User: The target is a YdhG-like domain-containing protein from Pseudomonadota.

Target sequence: MVQSTLATVDAWMAALVPDRAPAFERLRALCQARLPGWVERMQWGMPGYAPAERDPVVSFNSQKNHIAFYAGPTAVARFADRLQGIDCGKGCVRYRRPSQIDFDVIAAMLDDIYARGETMC

Starting minibinder sequence: SLEFESMDFRIRVALDNLVDADYVSEKDFEAVKQMIEDLEEFVKNDPKSTKEEKALVADAKKDFKKIKKEKKKERAAQ

Predicted starting complex, target first:
């Protein structure tokens, strides 16, 4: 069997450096669990999630100097109090090390994104 | 709009790529600048655009200028 490409999320996960792989396994698991029925696919070189076949509104990536969680400006703003001390841009959360990730906050952000996505349908 | 959200999300990913990079070429800066300009044009031409969407465009322009200044300063210090 020919491995198709890094065009799949499975292939992308398999290419992760070992010190970051467990964190991304947990991020992927949370996205799948908290965004039921959403489409998981590769877009812009990273895993992404959307409520339908459209461009992602949730993504994560392994950047050179940080782990990126892209949740959009609304979710990042709404959870700012729980992201104190973490480097945030408009729409993204930048974790320098896996140990900085509070997965309870990630889960809560995903629940918020999902709830708003459901009411937009 | 959903179209705005998609474009804005892509820009936020692109800005994060600039923040992370050790070196950013003028070509890279111009590519991201063009994405922001495209979003600004979209908002200008969309009669349904909101104040919130216009503020996000302004934020993207502000963030781009800040990142560019910081990256240019890093280069000059070497």
């Amino acid at each position: 069997m020919v491995q198709s490409t890094l065009a799949t999320v499975d292939a992308w996960m398999a290419a992760l450096v070992p010190d970051r792989a467990p964190a991304f396994e947990r991020l992927r698991a949370l996205c799948q669990a908290r965004l039921p029925g959403w489409v998981e696919r590769m877009q812009w070189g990273m895993p992404g999630y959307a409520p339908a076949e459209r461009d992602p509104v949730v993504s994560f990536n392994s950047q050179k100097n940080h782990i990126a969680f892209y949740a959009g400006p609304t979710a990042v703003a709404r959870f700012a109090d729980r992201l104190q001390g973490i480097d945030c841009g408009k729409g993204c959360v930048r974790y320098r090390r896996p140990s900085q990730i509070d997965f309870d906050v990630i889960a809560a952000m995903l629940d918020d994104i999902y709830a708003r996505g459901e009411t937009m349908c | 709009s959903l179209e705005f959200e998609s474009m804005d999300f892509r820009i936020r990913v692109a800005l994060d790529n600039l923040v992370d990079a050790d070196y950013v070429s003028e070509k890279d800066f111009e590519a991201v600048k063009q994405m922001i300009e495209d979003l600004e044009e979209f908002v200008k031409n969309d009669p349904k655009s909101t104040k919130e969407e216009k503020a996000l465009v302004a934020d993207a322009k502000k963030d781009f200028k800040k990142i560019k200044k910081e990256k240019k300063k890093e280069r000059a210090a070497q």

All structures and binding outcomes here are computed, not measured.

Claim: the binder's Ser6Asp variant binds better than the starting design, our first baseline. Agree or disagree?

Model: Disagree; predicted binding is about equal, so the baseline stays. Ser6, in the binder's first helix, hydrogen-bonds to target Asp55. Aspartate instead forms a salt bridge with target Arg54, but also puts its negative charge near Asp55. The attraction and repulsion may cancel.

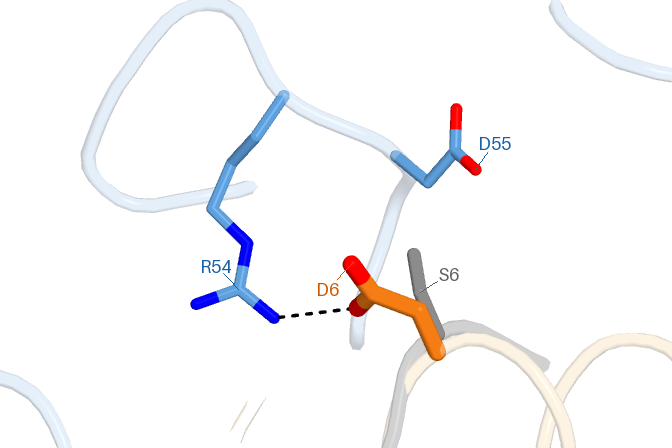
Ser6Asp beside target Arg54 and Asp55, with the old side chain gray, the new one orange and target residues blue. Here and below, any dashes link polar atoms that lie close in one sampled model; some don't hold up in repeat predictions, and the text doesn't count them.

User: Label the Asp16Leu variant as a gain, a loss or neutral for binding.

Model: A large predicted loss. Asp16, in the binder's first helix, hydrogen-bonds to target Gln63, His66 and Tyr70 and forms a salt bridge with Arg94. Leucine's side chain can do neither, which probably explains the result, although the variant cannot be placed reliably on the target.

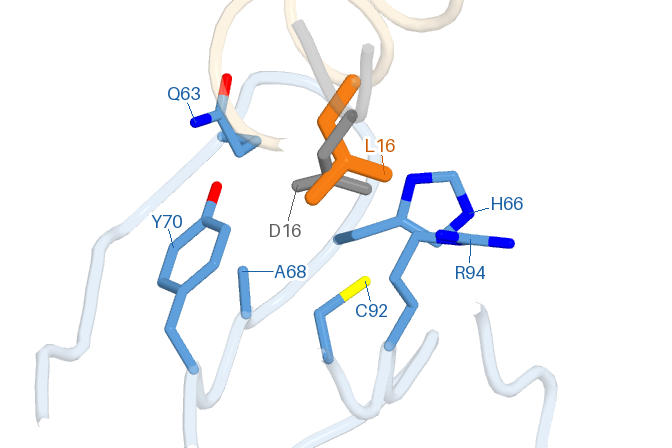
Asp16Leu among target Gln63, His66, Tyr70 and Arg94.

User: Predict the direction in which Val13Ile shifts affinity.

Model: Upward; predicted affinity rises, and this variant becomes the baseline. Val13, in the binder's first helix, rests against target Met46 and Tyr70. Isoleucine, one carbon larger, keeps both and also reaches Trp44. Fuller coverage of this hydrophobic patch seems to outweigh the loss of binder Ser6's hydrogen bond to target Asp55.

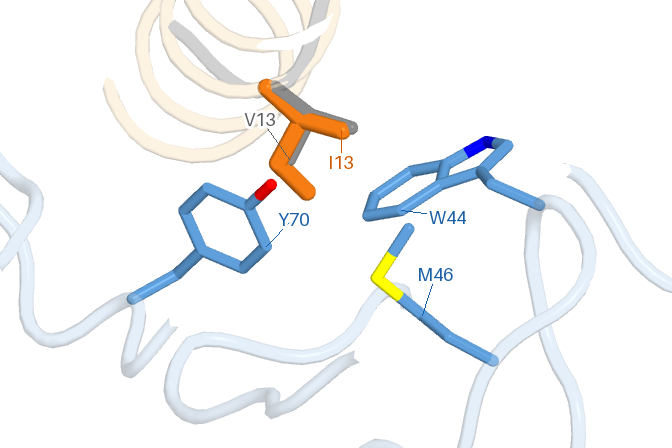
Val13Ile with target Trp44, Met46 and Tyr70.

User: Which way does affinity move with Arg75Lys?

Model: Nowhere; predicted affinity stays about level, and the change is not kept. Position 75 lies in the binder's third helix, where neither of these positively charged residues touches the target consistently.

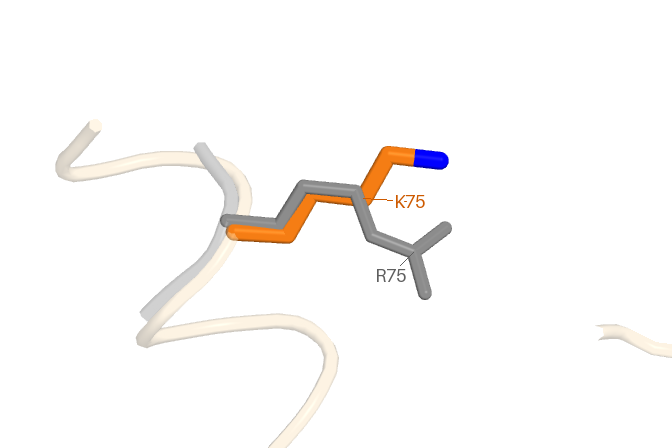
Arg75Lys, with no target residue near enough to be drawn.

User: Should the Phe9Ala variant be considered a downgrade from the baseline?

Model: Yes, a predicted downgrade. From the binder's first helix, Phe9 lies against target Trp44, the Pro56 to Ser59 stretch and the Tyr70 to Gly72 stretch. Alanine only grazes Trp44 and Pro56, and binder Asp16 loses its hydrogen bonds to target Gln63 and His66. New contacts elsewhere, including a salt bridge from binder Glu5 to target Arg116, apparently cannot make up for the missing ring.

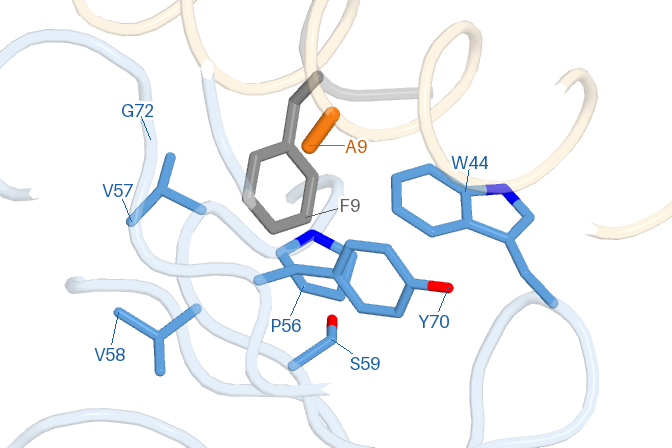
Phe9Ala with target Trp44, Pro56 to Ser59, Tyr70 and Gly72.

User: Claim: the Leu2Glu variant is a better binder than the baseline. Agree or disagree?

Model: Agree, it is predicted to bind better, and Glu2 joins Ile13 in the baseline. Leu2, at the start of the binder's first helix, touches target Met120. Glutamate instead lies against target Arg54 and forms a salt bridge with it. Binder Glu5 also pairs with that arginine, and binder Ser6 settles against target Asp55. Better charge matching with this target loop is a plausible reason.

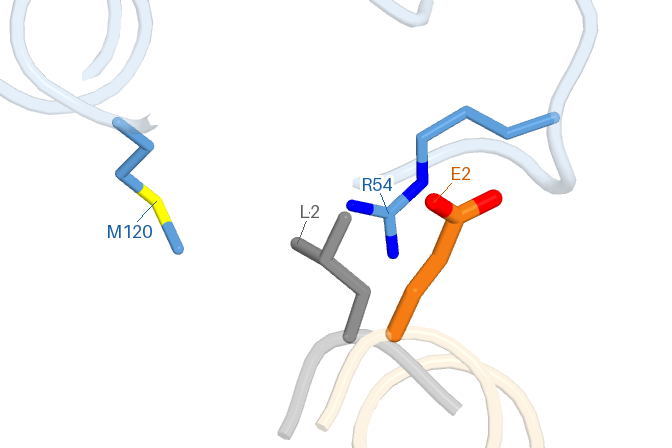
Leu2Glu with target Arg54 and Met120.

User: Is Phe9Leu a gain, a loss or neutral for binding?

Model: A predicted loss, so the binder keeps Phe9. Leucine still meets target Trp44, Pro56, Val57, Val58 and Tyr70, but no longer Ser59. Binder Glu5 loses its salt bridge to target Arg54, and binder Asp16 and Asp20 lose contacts with target Gln63. Together with the alanine result, this suggests that the site needs the size and flat face of a ring as well as hydrophobicity.

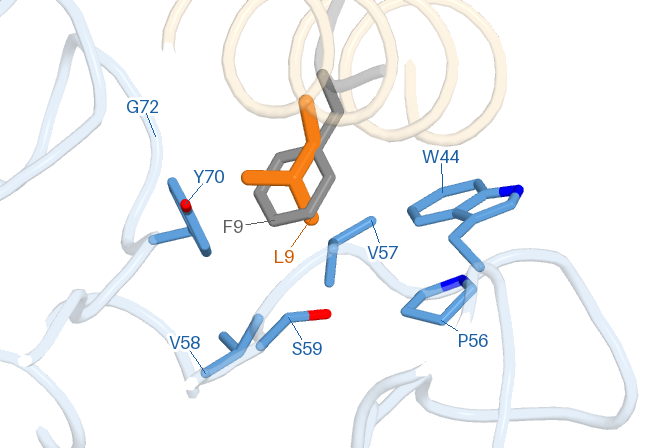
Phe9Leu with target Trp44, Pro56 to Ser59, Tyr70 and Gly72.

User: Predict how Asp20Glu shifts affinity.

Model: Downward; predicted affinity drops sharply. Asp20, in the binder's first helix, nestles against the target loop from Gln63 to His66. It hydrogen-bonds to His66 and to the backbone of Lys64 and Asn65, while its own backbone bonds to Asn65. Glutamate keeps the bonds to His66 and the Asn65 backbone but loses the others, and the salt bridge from binder Glu5 to target Arg54 also disappears. Since the charge is unchanged, the extra length probably spoils the fit.

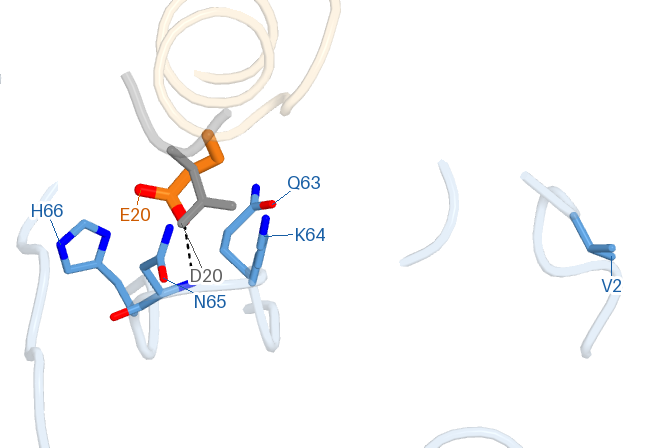
Asp20Glu with target Val2 and Gln63 to His66.

User: In which direction does Asp16His move affinity?

Model: Steeply downward, by prediction. Binder Asp16 offers a compact negative group to target Gln63, His66, Tyr70 and Arg94. Histidine is bulkier and lacks that charge, so it probably suits this polar site poorly. The variant's modelled position is too uncertain to say which contacts survive.

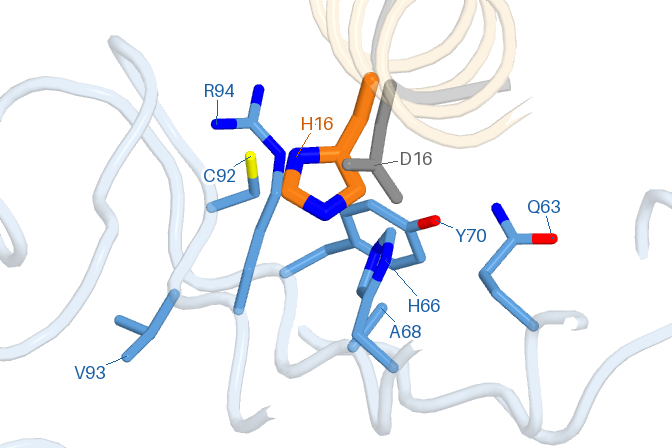
Asp16His laid onto the baseline's pose, with target Gln63, His66, Tyr70, Cys92 and Arg94.

User: Does Asp20Gln count as a downgrade from the baseline?

Model: Yes, a large predicted downgrade. Glutamine still touches target Gln63 and hydrogen-bonds to His66, but all of aspartate's bonds to Lys64 and Asn65 are gone. Binder Glu5 and Ser6 also lose contacts with target Arg54 and Asp55, respectively. Glutamine is as long as glutamate and uncharged, likely a poor match for the loop's backbone NH groups.

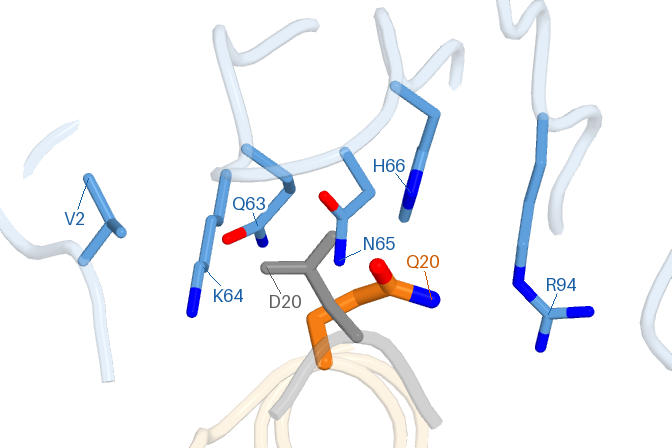
Asp20Gln with target Val2, Gln63 to His66 and Arg94.

User: Claim: the Asp20Pro variant binds better than the baseline. Agree or disagree?

Model: Disagree; it is predicted to bind far worse. Proline stays against target Lys64, Asn65 and His66 but makes none of aspartate's hydrogen bonds, and binder Asp16 loses its bond to target Gln63. Proline can also strain a helix, though the missing bonds are a simpler explanation shared with the earlier variants here.

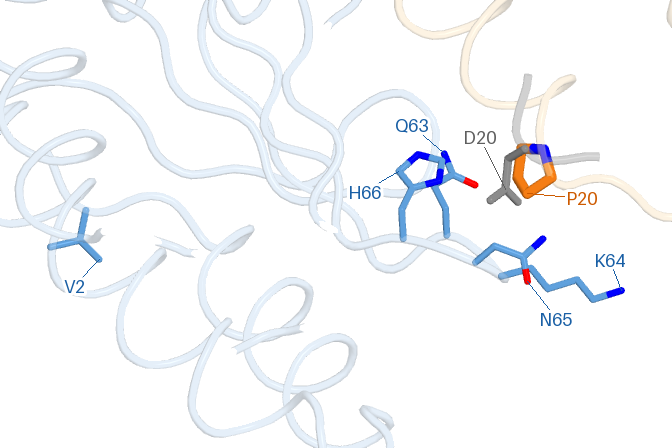
Asp20Pro with target Val2 and Gln63 to His66.

User: How would you label Asp20Leu: gain, loss or neutral?

Model: A large predicted loss, so the binder keeps Asp20. Leucine touches target Gln63, His66 and Arg94 without hydrogen-bonding to the loop, and binder Asp16 loses its bonds to target Gln63 and His66. Leucine branches much as aspartate does, so a similar shape seems insufficient without the oxygen atoms.

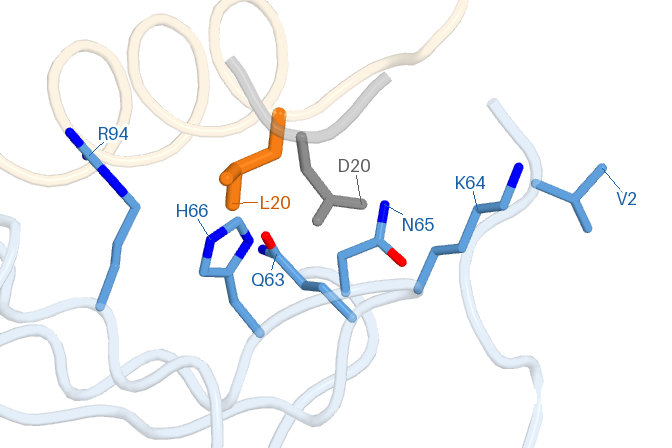
Asp20Leu with target Val2, Gln63 to His66 and Arg94.

User: Predict which way Asn17Gln shifts affinity.

Model: Neither way; affinity is expected to be about unchanged, and the baseline stands. Asn17, in the binder's first helix, hydrogen-bonds to target Gln63, whereas the longer glutamine only brushes Met46, Asn61 and Gln63. That hydrogen bond appears to contribute little.

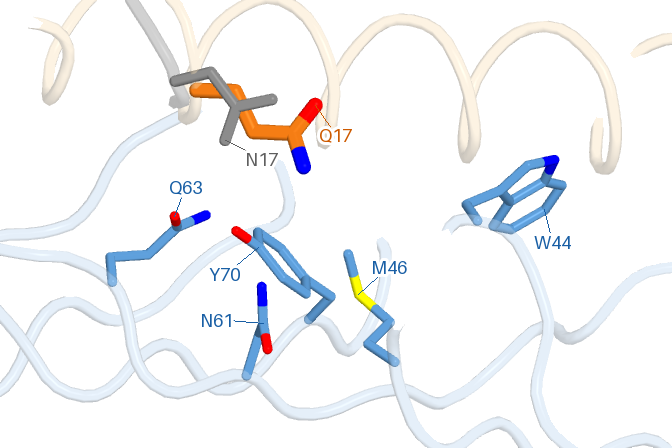
Asn17Gln with target Trp44, Met46, Asn61, Gln63 and Tyr70.

User: Where does affinity move with Asp22Lys?

Model: It stays roughly put in the prediction, so the change is not carried forward. Asp22, in a binder loop, forms a salt bridge with target Lys64, while lysine finds no lasting partner on the target. The bridge may be worth little because water competes well for charges at the edge of an interface.

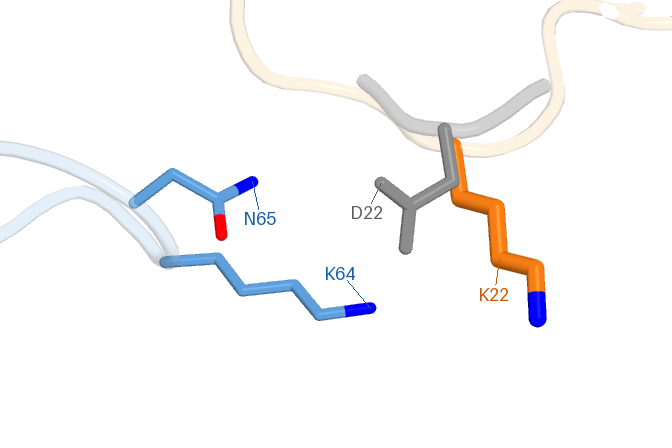
Asp22Lys with target Lys64 and Asn65.

User: Should Arg12Phe be considered a downgrade from the baseline?

Model: No, a predicted upgrade, and Phe12 joins Glu2 and Ile13 in the baseline. Arg12, in the binder's first helix, touches only target Lys90, another positive residue. Phenylalanine keeps that contact and spreads across target Tyr70, Gly72, Pro73 and Gly91.

Target Lys90 also gains a salt bridge with binder Asp8 and a hydrogen bond to the backbone of binder Leu56, while giving up its salt bridge with binder Asp59. Binder Glu2 loses its bridge to target Arg54. Broader packing and less positive charge beside Lys90 plausibly outweigh these losses.

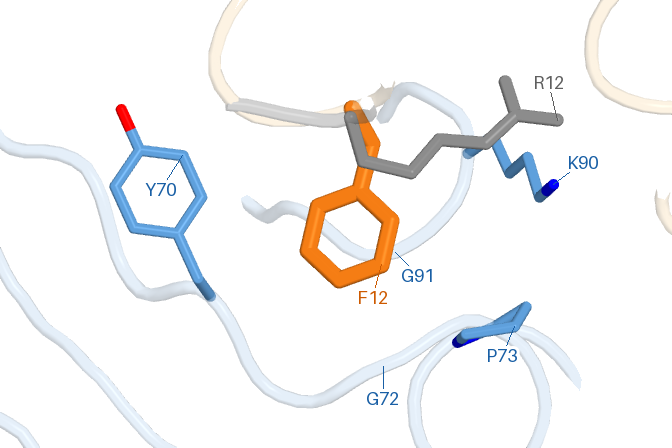
Arg12Phe with target Tyr70, Gly72, Pro73, Lys90 and Gly91.

User: Claim: the Glu52Tyr variant is a better binder than the baseline. Agree or disagree?

Model: Disagree; computed binding is about equal, and the binder keeps Glu52. This residue in its third helix has no consistent contact with the target. Tyrosine reaches target Thr74 with a hydrogen bond, but that may simply replace a similar bond to water.

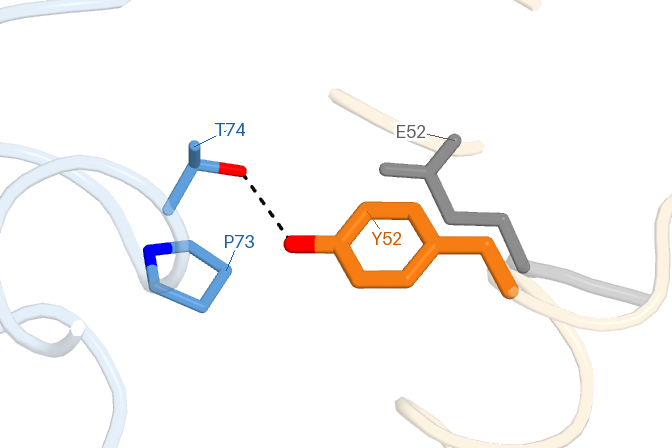
Glu52Tyr with target Pro73 and Thr74.

User: On the baseline that now carries Phe12, is Asp20Glu a gain, a loss or neutral?

Model: Again a large predicted loss. In this baseline, binder Asp20 still hydrogen-bonds to target Lys64, Asn65 and His66. The glutamate variant has no dependable modelled arrangement, so its contacts cannot explain the result. The repeated outcome suggests that better packing elsewhere does not relax the need for a short side chain here.

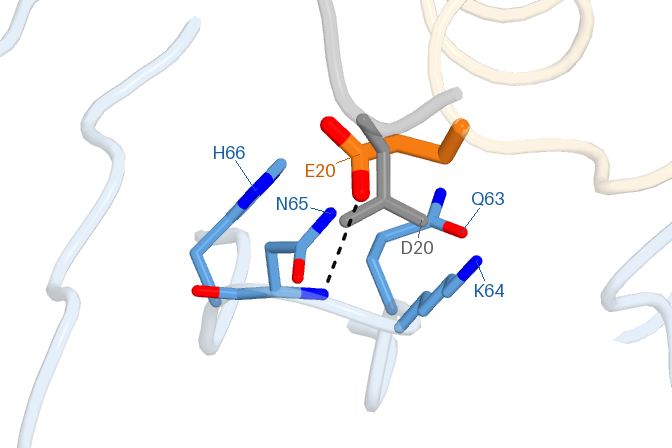
Asp20Glu with target Gln63, Lys64, Asn65 and His66.

User: Predict the direction in which Asp16Asn shifts affinity.

Model: Downward; predicted affinity falls a long way, and the binder keeps Asp16. Asparagine is nearly the same size and preserves the hydrogen bonds to target Gln63, His66 and Tyr70, but the salt bridge with Arg94 becomes an ordinary hydrogen bond. Binder Phe12 also loses contact with target Tyr70 and Gly72, and binder Asp8 loses its bridge to target Lys90. Alongside leucine and histidine, this points to a need for negative charge at position 16.

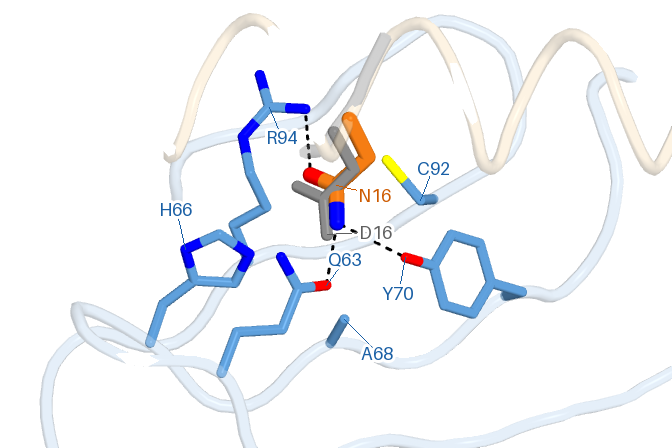
Asp16Asn with target Gln63, His66, Tyr70, Cys92 and Arg94.

User: Which design comes out best overall?

Model: The Leu2Glu/Arg12Phe/Val13Ile variant. It is predicted to bind far better than the starting design, and its interface is modelled with confidence.

Final sequence: SEEFESMDFRIFIALDNLVDADYVSEKDFEAVKQMIEDLEEFVKNDPKSTKEEKALVADAKKDFKKIKKEKKKERAAQ

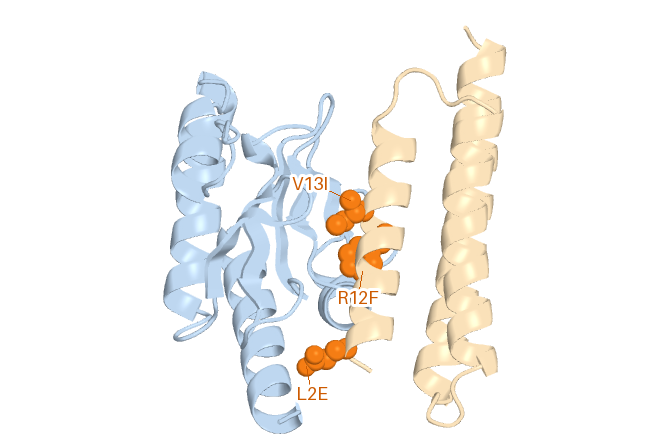
The whole final complex, with the target pale blue, the binder pale orange and the Leu2Glu/Arg12Phe/Val13Ile side chains as orange spheres.

User: What does this target want from a binder?

Model: The predictions favor a first helix that combines hydrophobic packing with precisely placed aspartates. On the binder, they favor phenylalanine at 9 against target Trp44, Pro56 to Ser59 and Tyr70, phenylalanine at 12 against target Tyr70, Pro73 and Lys90, and isoleucine at 13 against target Trp44, Met46 and Tyr70. Binder Asp16 supplies negative charge beside target Arg94, and binder Asp20 fits the backbone of target Lys64 and Asn65. Glutamate at binder position 2, near target Arg54, is also favored, although its salt bridge does not persist in the final design.

The predictions argue against shrinking binder Phe9 and, most strongly, against replacing Asp16 or Asp20, even with close chemical relatives. The changes tried at binder positions 6, 17, 22, 52 and 75 make little difference, so a polar contact added or removed at the periphery should not be assumed to shift predicted affinity.